# Fitting a helical minibinder to ATP synthase subunit delta

A protein surface that mixes hydrophobic and charged groups poses a chemical problem. A binder must cover the nonpolar side chains while offering partners to the polar groups that it screens from water. The site considered here, on the ATP synthase F1 subunit delta of Stomatobaculum, is such a surface, with leucines and aromatic rings lying beside a run of acidic residues.

The target sequence is: MMRAAELYGESLYDLAAEEKQEQDILTEMQGVGTLLRENPKYAALLSEPSIPKEKRLELLDQAFRGEIRPYLLNFLKLITERGLLFQYAGMCRAFERRYNETHNIAVALVRTAAALDESEKTKLREALEKQSGKQVVLNEQVDASLLGGIVVEMDGKTLDGSVAGRLLAIRKKVEEIVL

The starting design, a minibinder of 71 residues, is: MSSDEEFEEELEEAEEELEEEFEEATSPSSFRLALRIVLRQIQSRYEDDPEKQDAIEELLEKWLERFEEAQ

In silico complex, binder last:
């Protein structure tokens, strides 16, 4: 049985992709998600059963009419009517997963003992893109328990750390020499 | 009840739900989304059955055409 978050998120993706709006809808979904997380009282009102559905839909219009595409606004109204707004974040994740699959995008989970600087991030992303043939988005996490180096996981696999580590180390040494 | 008889019942129930959604739709995107949600639930149960997937796609196309003609 498919979970509601996957059902709604994947269905919205299929509709958006059919209209060639999936990139714009993804961007707007992420913005709405941020707004809901930063405004928990607003999100609670949308889910409050004692507030009439009509008023809850008016709250959505007040916040989003003219700011997001009508497809997304109607989706928000639908899930609000159905009491599913609490699963919106999961719906966004399902939508994004299908977007990434369709657009040959890989998310690389990167764990390091210390945050990478922008030069190191660029070098790592470019190396991963060259190796995979995909567009790569880095998702960085600092893990102080690491004794050094870098752990990269992409497409469900841990990448050979010697390749990623050597590429970062070589470039860092060159930069130090120039300085 | 056989797997095929169960599938046919699910399609009949889906069409009853779609009739209600069709009559209640307030916008074109509202119906198109409801249509995909209803049918995707069935698609997920029969992922490994290409003939049933084809039948679901035919039903999707039927209802999209009906909706567009009513506009």
């Amino acid at each position: 049985m498919m979970r509601a978050a996957e059902l709604y998120g994947e269905s919205l993706y299929d509709l958006a992709a059919e209209e060639k709006q999936e990139q714009d809808i993804l961007t707007e979904m992420q913005g709405v998600g941020t707004l809901l997380r930063e405004n928990p009282k607003y999100a609670a009102l949308l889910s409050e059963p004692s507030i009439p559905k009509e008023k809850r839909l008016e709250l959505l219009d007040q916040a989003f009419r003219g700011e997001i595409r009508p497809y997304l606004l109607n989706f928000l109204k639908l899930i609000t009517e159905r009491g599913l707004l609490f699963q919106y974040a999961g719906m966004c994740r399902a939508f994004e997963r299908r977007y990434n699959e369709t657009h040959n995008i890989a998310v690389a989970l990167v764990r390091t003992a210390a945050a990478l600087d922008e030069s190191e991030k660029t070098k790592l992303r470019e190396a991963l893109e060259k190796q995979s043939g995909k567009q790569v988005v880095l998702n960085e996490q600092v893990d102080a328990s690491l004794l050094g180096g870098i752990v990269v996981e992409m497409d469900g696999k841990t990448l050979d750390g010697s390749v990623a580590g050597r590429l970062l180390a070589i470039r860092k040494k060159v930069e130090e020499i120039v300085l | 009840m056989s797997s095929d008889e169960e599938f046919e019942e699910e399609l009949e129930e889906a069409e009853e739900e779609l009739e209600e959604e069709f009559e209640e739709a307030t916008s074109p995107s509202s119906f198109r989304l409801a249509l995909r949600i209803v049918l995707r639930q069935i698609q997920s149960r029969y992922e490994d059955d290409p003939e049933k997937q084809d039948a679901i796609e035919e039903l999707l196309e039927k209802w999209l055409e009906r909706f567009e003609e009513a506009q």

All structures and changes in binding described here are computed, and none has been checked by experiment.

In the starting model, the binder's second helix supplies most of the interface. Its Leu33 and Ile37 cover hydrophobic target residues, while Arg32, Arg36 and Arg40 pair with target carboxylates, and Gln41 and Ser44 lie near the target's N terminus. On the binder's first helix, Glu21 pairs with target Arg82. Each round alters the best design so far, called the baseline, and is judged against it.

## The acidic edge

Round 1 makes the substitution R36Q, which is predicted to enhance affinity. Binder Arg36, on the second helix, rests against target Leu15 and forms a salt bridge with Glu18. Glutamine keeps the Leu15 contact and adds one with target Ser11, but gives up the bridge. The pairing of binder Arg32 with target Glu19 also disappears. A gain despite these losses suggests that a shorter, neutral side chain fits this spot well enough to outweigh the ion pairs. R36Q enters the baseline.

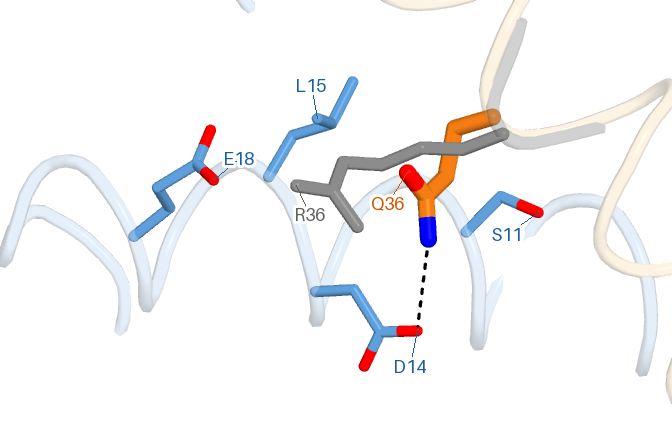
R36Q is shown with the old side chain in gray, the new one in orange, and target Ser11, Asp14, Leu15 and Glu18 in blue. These views use one predicted model apiece and draw its polar contacts as dashes; the text goes by what most predictions agree on, which may be fewer bonds.

In round 2, the computed affinity of the R40N/L60R variant comes out ahead of the baseline. Binder Arg40 bridges to target Glu10 and Asp14, but also lies near the positive charge of target Arg98. Asparagine replaces this arrangement with hydrogen bonds to target Ser11 and Asp14. On the binder's third helix, Leu60 has no lasting contact with the target, whereas Arg60 reaches Glu18, the carboxylate released in round 1. Binder Gln36 also gains contact with target Asp14. Either substitution could account for the improvement, and both are carried forward.

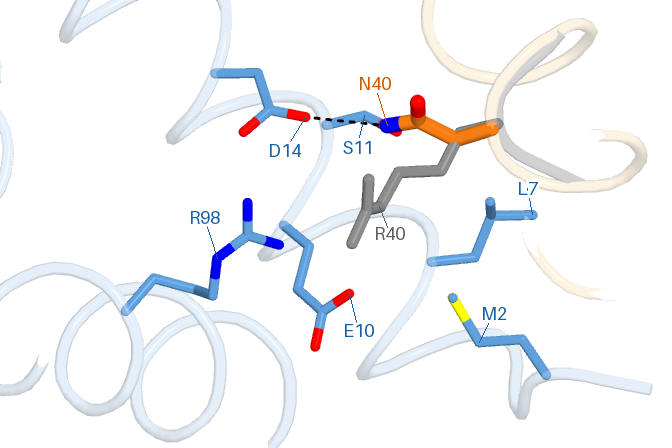
R40N is shown with target Met2, Leu7, Glu10, Ser11, Asp14 and Arg98.

## The hydrophobic patch and its polar border

Round 3 tests L33V, which according to the prediction binds the target less well than the baseline. Binder Leu33, on the second helix, sits among target Leu12, Leu15, Asn74 and Phe75. Valine, shorter by one carbon, retains only Leu15 and Phe75. New contacts appear between binder Glu17 and target Arg82, and between binder Ser30 and target Asn74, but they apparently cannot make up for poorer coverage of the patch. Leu33 stays.

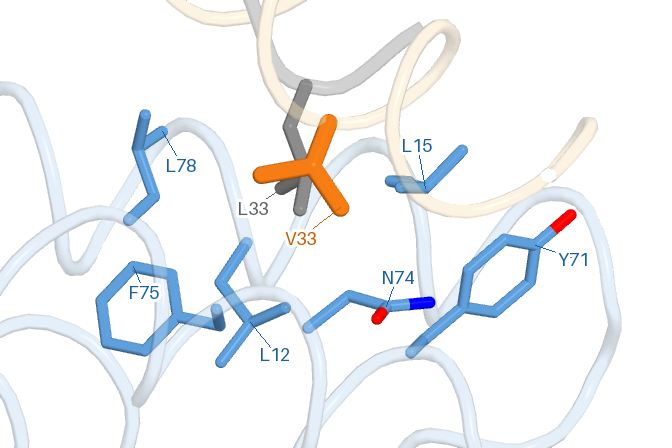
L33V is shown with target Leu12, Leu15, Tyr71, Asn74, Phe75 and Leu78.

Taken alone, the Q36M substitution of round 4 is expected to make binding far weaker than in the baseline. Binder Gln36 touches target Ser11, Asp14 and Leu15, and methionine loses the Leu15 contact despite being more hydrophobic. It also sets a thioether beside a hydroxyl and a carboxylate, to which it cannot donate a hydrogen bond. Screening those groups from water without compensation is a plausible cost. Gln36 is retained.

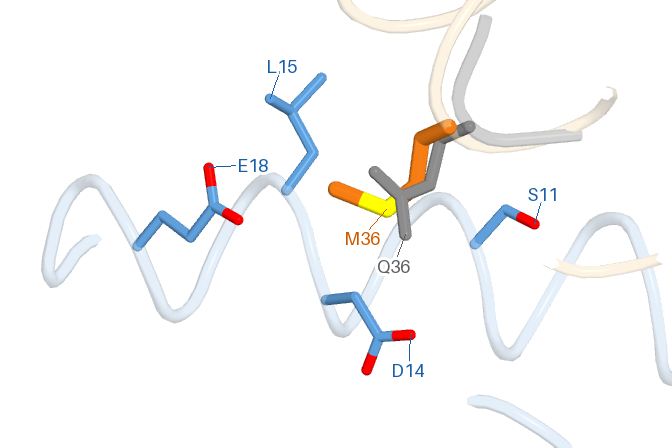
Q36M is shown with target Ser11, Asp14, Leu15 and Glu18.

## Ion pairs along the target's first helix

The round 5 variant, R60I, is predicted to lower affinity sharply. Binder Arg60 forms a salt bridge with target Glu18, while the short, uncharged isoleucine finds no stable partner on the target. Since no other contact changes, the bridge is the likely source of the difference. This also suggests that L60R contributes to the gain in round 2, although the effect of N40 there remains unresolved. The baseline keeps Arg60.

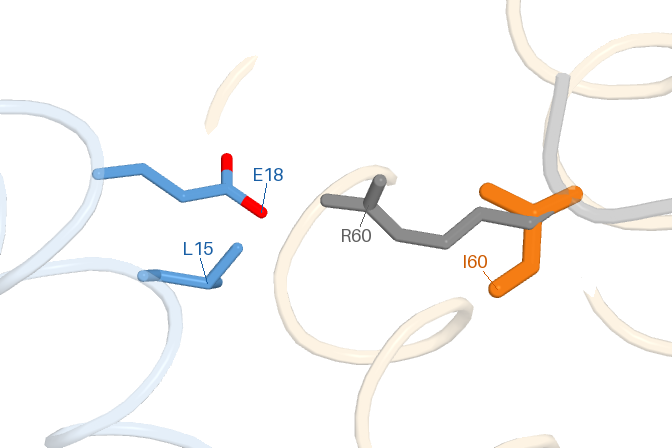
R60I is shown with target Leu15 and Glu18.

Round 6 introduces N40K, and the modelled affinity comes out ahead of the baseline. Binder Asn40 donates or accepts hydrogen bonds at target Ser11 and Asp14. Lysine instead lays its chain along target Met2, Leu7 and Glu10 and forms salt bridges with Glu10 and Asp14. Nearby, binder Gln36 gains a hydrogen bond to target Asp14, and binder Gln41 gains one to the backbone of target Met2.

A positive charge is once again close to target Arg98, so that repulsion appears tolerable when carboxylates and nonpolar surface are also within reach. Lysine, a hydrocarbon chain with a charged tip, can use both. Lys40 joins the baseline.

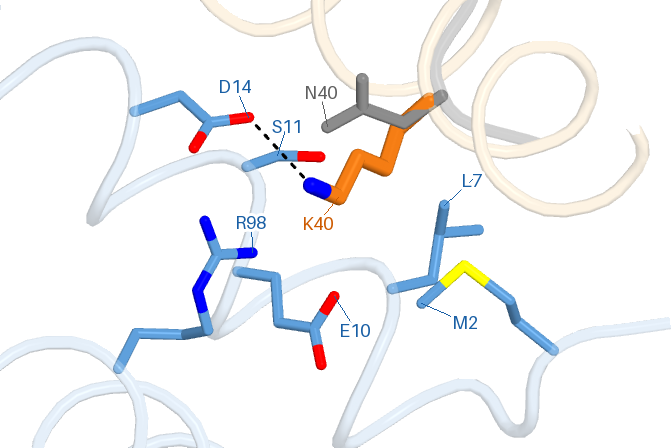
N40K is shown with target Met2, Leu7, Glu10, Ser11, Asp14 and Arg98.

## The central contacts and the binder's third helix

According to the prediction, the L33F/R60K variant of round 7 binds far worse than the baseline. At binder position 33, phenylalanine keeps target Leu15 and Phe75, adds Leu12 and Tyr71, and loses Asn74. Binder Lys60 preserves the bridge to target Glu18, but the hydrogen bond from binder Gln41 to target Met2 is lost. The bulky ring may shift the helix, or lysine may be a poorer partner than arginine, and the paired substitution cannot distinguish these causes. Neither is adopted.

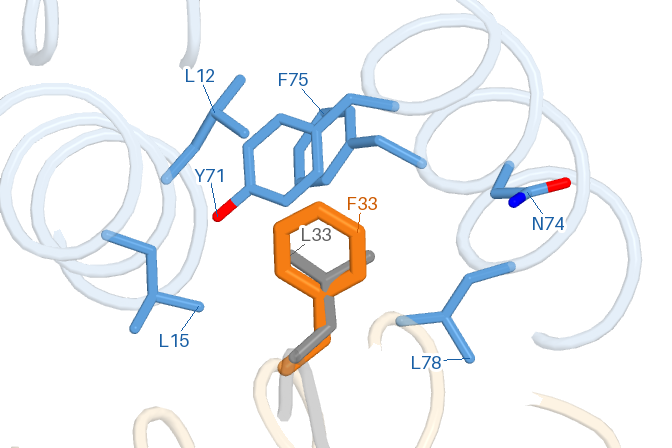
L33F is shown with target Leu12, Leu15, Tyr71, Asn74, Phe75 and Leu78.

In round 8, the E61Q variant is expected to bind about as tightly as the baseline. Binder residue 61 follows Arg60 on the third helix, yet neither glutamate nor glutamine there engages the target consistently. A hydrogen bond appears between binder Ser27 and target Asn74 without evident benefit. The charge at position 61 seems to matter little, and Glu61 remains.

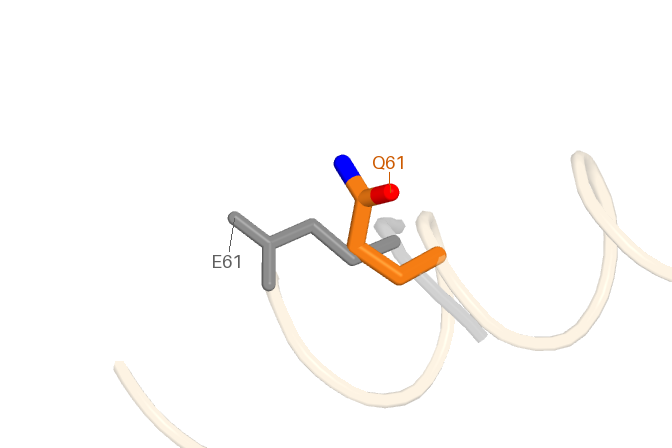
E61Q is shown, with no target residue near enough to be drawn.

## The target's N terminus

Round 9 makes Q41L, which is predicted to lower affinity greatly. Binder Gln41, on the second helix, touches target Met1 and hydrogen bonds to the backbone of Met2. Leucine contacts target Leu7 instead, and binder Ser44 loses its contact with target Met2. Even hydrophobic residues have polar backbones, and the glutamine amide probably uses this to hold the end of the target chain in a way that leucine cannot. Gln41 is kept.

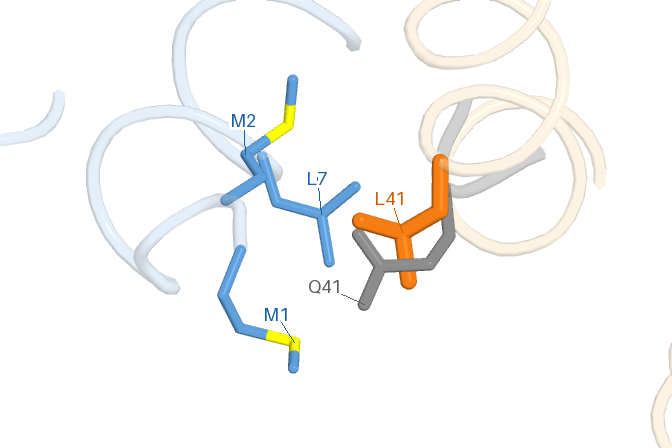
Q41L is shown with target Met1, Met2 and Leu7.

## The middle of the binder's second helix

Round 10 returns to Q36M, now with Lys40 in the binder, and the computed affinity comes out far behind the baseline. This time methionine touches target Ser11, Asp14 and Leu15, just as glutamine does, but the hydrogen bond to Asp14 is gone. Binder Lys40 also loses its bridge to target Glu10, and binder Gln41 its bond to target Met2. Loss of the Leu15 contact therefore cannot explain both methionine results, whereas a preference for the polar amide can. The baseline is unchanged.

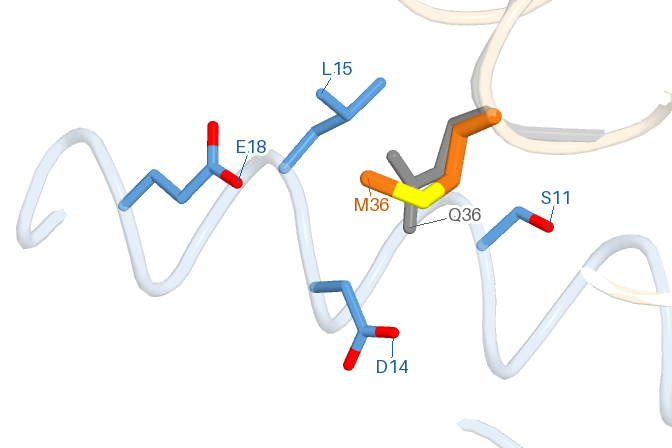
Q36M is shown beside target Ser11, Asp14, Leu15 and Glu18.

Round 11 repeats L33V on the present baseline, and the prediction is for much weaker binding. Valine keeps target Leu15 and Phe75 but loses leucine's contact with Asn74. Binder Ser30 and Arg32 gain contacts with target Asn74 and Tyr71, respectively, while binder Gln41 loses its backbone hydrogen bond. Valine's short reach and lower helix propensity could each contribute in both backgrounds. Leu33 again stays.

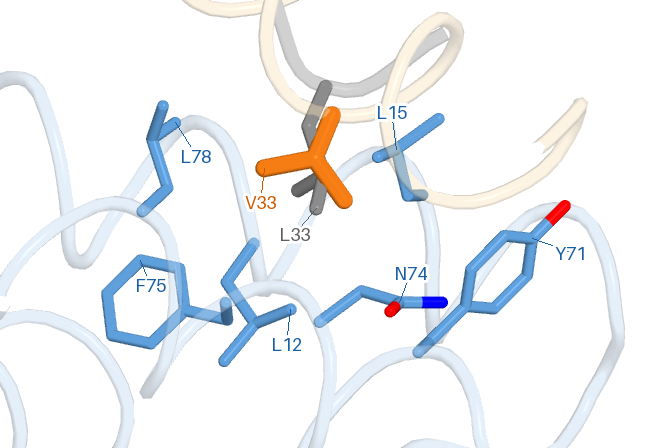
L33V is shown among target Leu12, Leu15, Tyr71, Asn74, Phe75 and Leu78.

The Q36K/I37Y variant of round 12 is expected to bind far less tightly than the baseline. Before the change, binder Gln36 hydrogen bonds to target Asp14, and binder Ile37 lies against target Leu7 and Tyr8. The variant cannot be placed reliably on the target, so there are no new contacts to explain the result. Crowding by tyrosine and loss of the amide are both possible causes. Both substitutions are discarded.

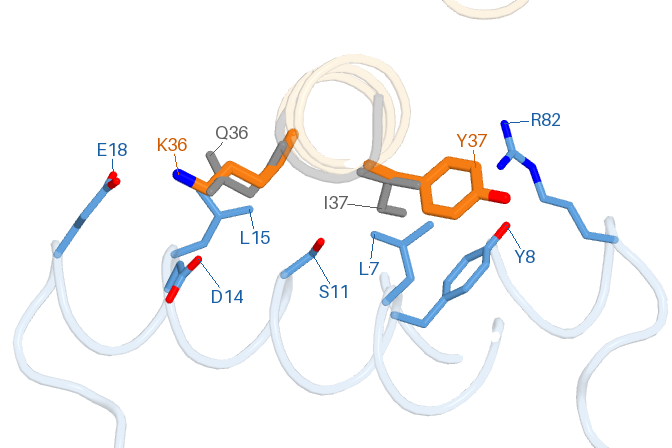
Q36K/I37Y is shown with target Leu7, Tyr8, Ser11, Asp14, Leu15, Glu18 and Arg82.

## Charges at the rim

In round 13, E21Q is predicted to lower affinity. Binder Glu21, on the first helix, forms a salt bridge with target Arg82, and glutamine reduces this to a neutral hydrogen bond. Because the two side chains are nearly the same size and keep the same partner, the comparison points to the negative charge as the useful feature. Glu21 is retained.

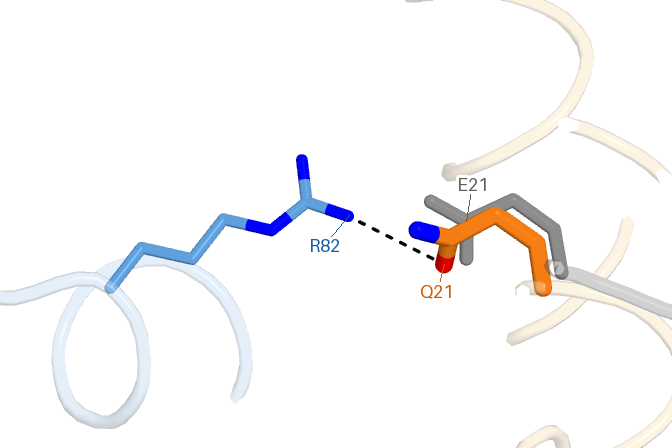
E21Q is shown with target Arg82.

Round 14 tests R32N, whose modelled affinity comes out about even with the baseline. Binder Arg32, on the second helix, bridges to target Glu18 and Glu19 and hydrogen bonds to Tyr71. Asparagine gives up the bridges, keeps the bond to Tyr71 and gains contact with target Leu15. The new contact may offset the loss, or the bridges may add little while binder Arg60 already pairs with Glu18. With no clear gain, Arg32 stays.

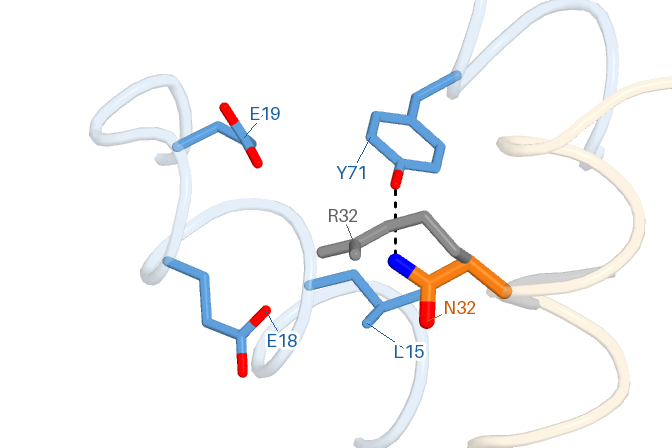
R32N is shown with target Leu15, Glu18, Glu19 and Tyr71.

## Along the face of the second helix

According to the prediction, the L33I/Q41F variant of round 15 binds far worse than the baseline. Binder Ile33 keeps leucine's contacts with target Leu15, Asn74 and Phe75 and adds Tyr71. Binder Phe41 touches target Met1 and Leu7 but cannot make glutamine's hydrogen bond to the Met2 backbone. That loss recalls round 9, while isoleucine shares the beta branching of valine, so either substitution may be responsible. Neither is carried forward.

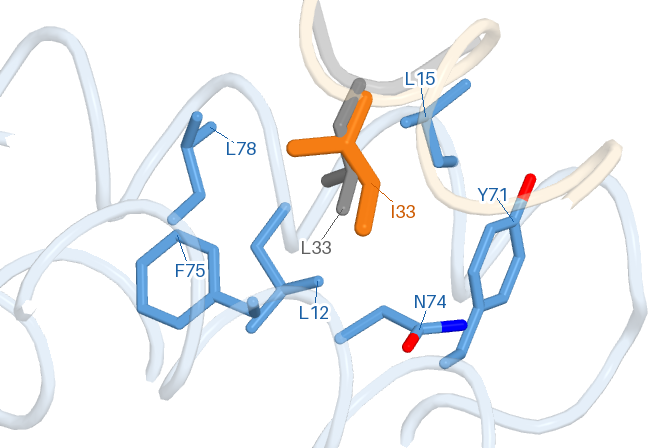
L33I is shown with target Leu12, Leu15, Tyr71, Asn74, Phe75 and Leu78.

## The interface as a whole

The best design is the baseline established in round 6. It differs from the start by R36Q/R40K/L60R and is predicted to bind far better, with a confidently modelled interface.

Its sequence is: MSSDEEFEEELEEAEEELEEEFEEATSPSSFRLALQIVLKQIQSRYEDDPEKQDAIEELREKWLERFEEAQ

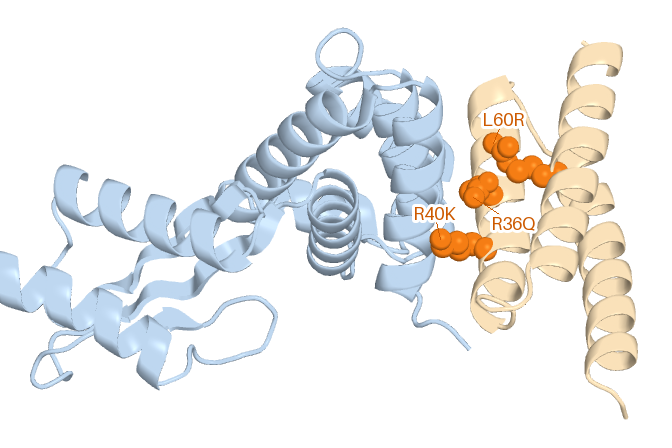
The final complex is shown with the target in pale blue, the binder in pale orange, and the side chains that differ from the start as orange spheres.

The predictions favor a binder helix that matches the mixed chemistry of this site. Leucine suits binder position 33, against target Leu15 and Phe75. Binder Ile37 covers target Leu7 and Tyr8, although it is never varied alone. Glutamine is favored at binder positions 36 and 41, where its amide can bond to target Asp14 and the Met2 backbone, respectively.

Around these residues, the predictions favor well-placed charges: binder Lys40 beside target Glu10 and Asp14, binder Arg60 at target Glu18, and binder Glu21 at target Arg82. Binder positions 32 and 61 each tolerate a neutral amide. The changes to avoid are shortening Leu33 to valine, removing the charge at position 21 or 60, and replacing either interface glutamine with a hydrophobic side chain. Aromatic residues at positions 33, 37 and 41 also call for caution, though their poor predicted results come only from paired substitutions.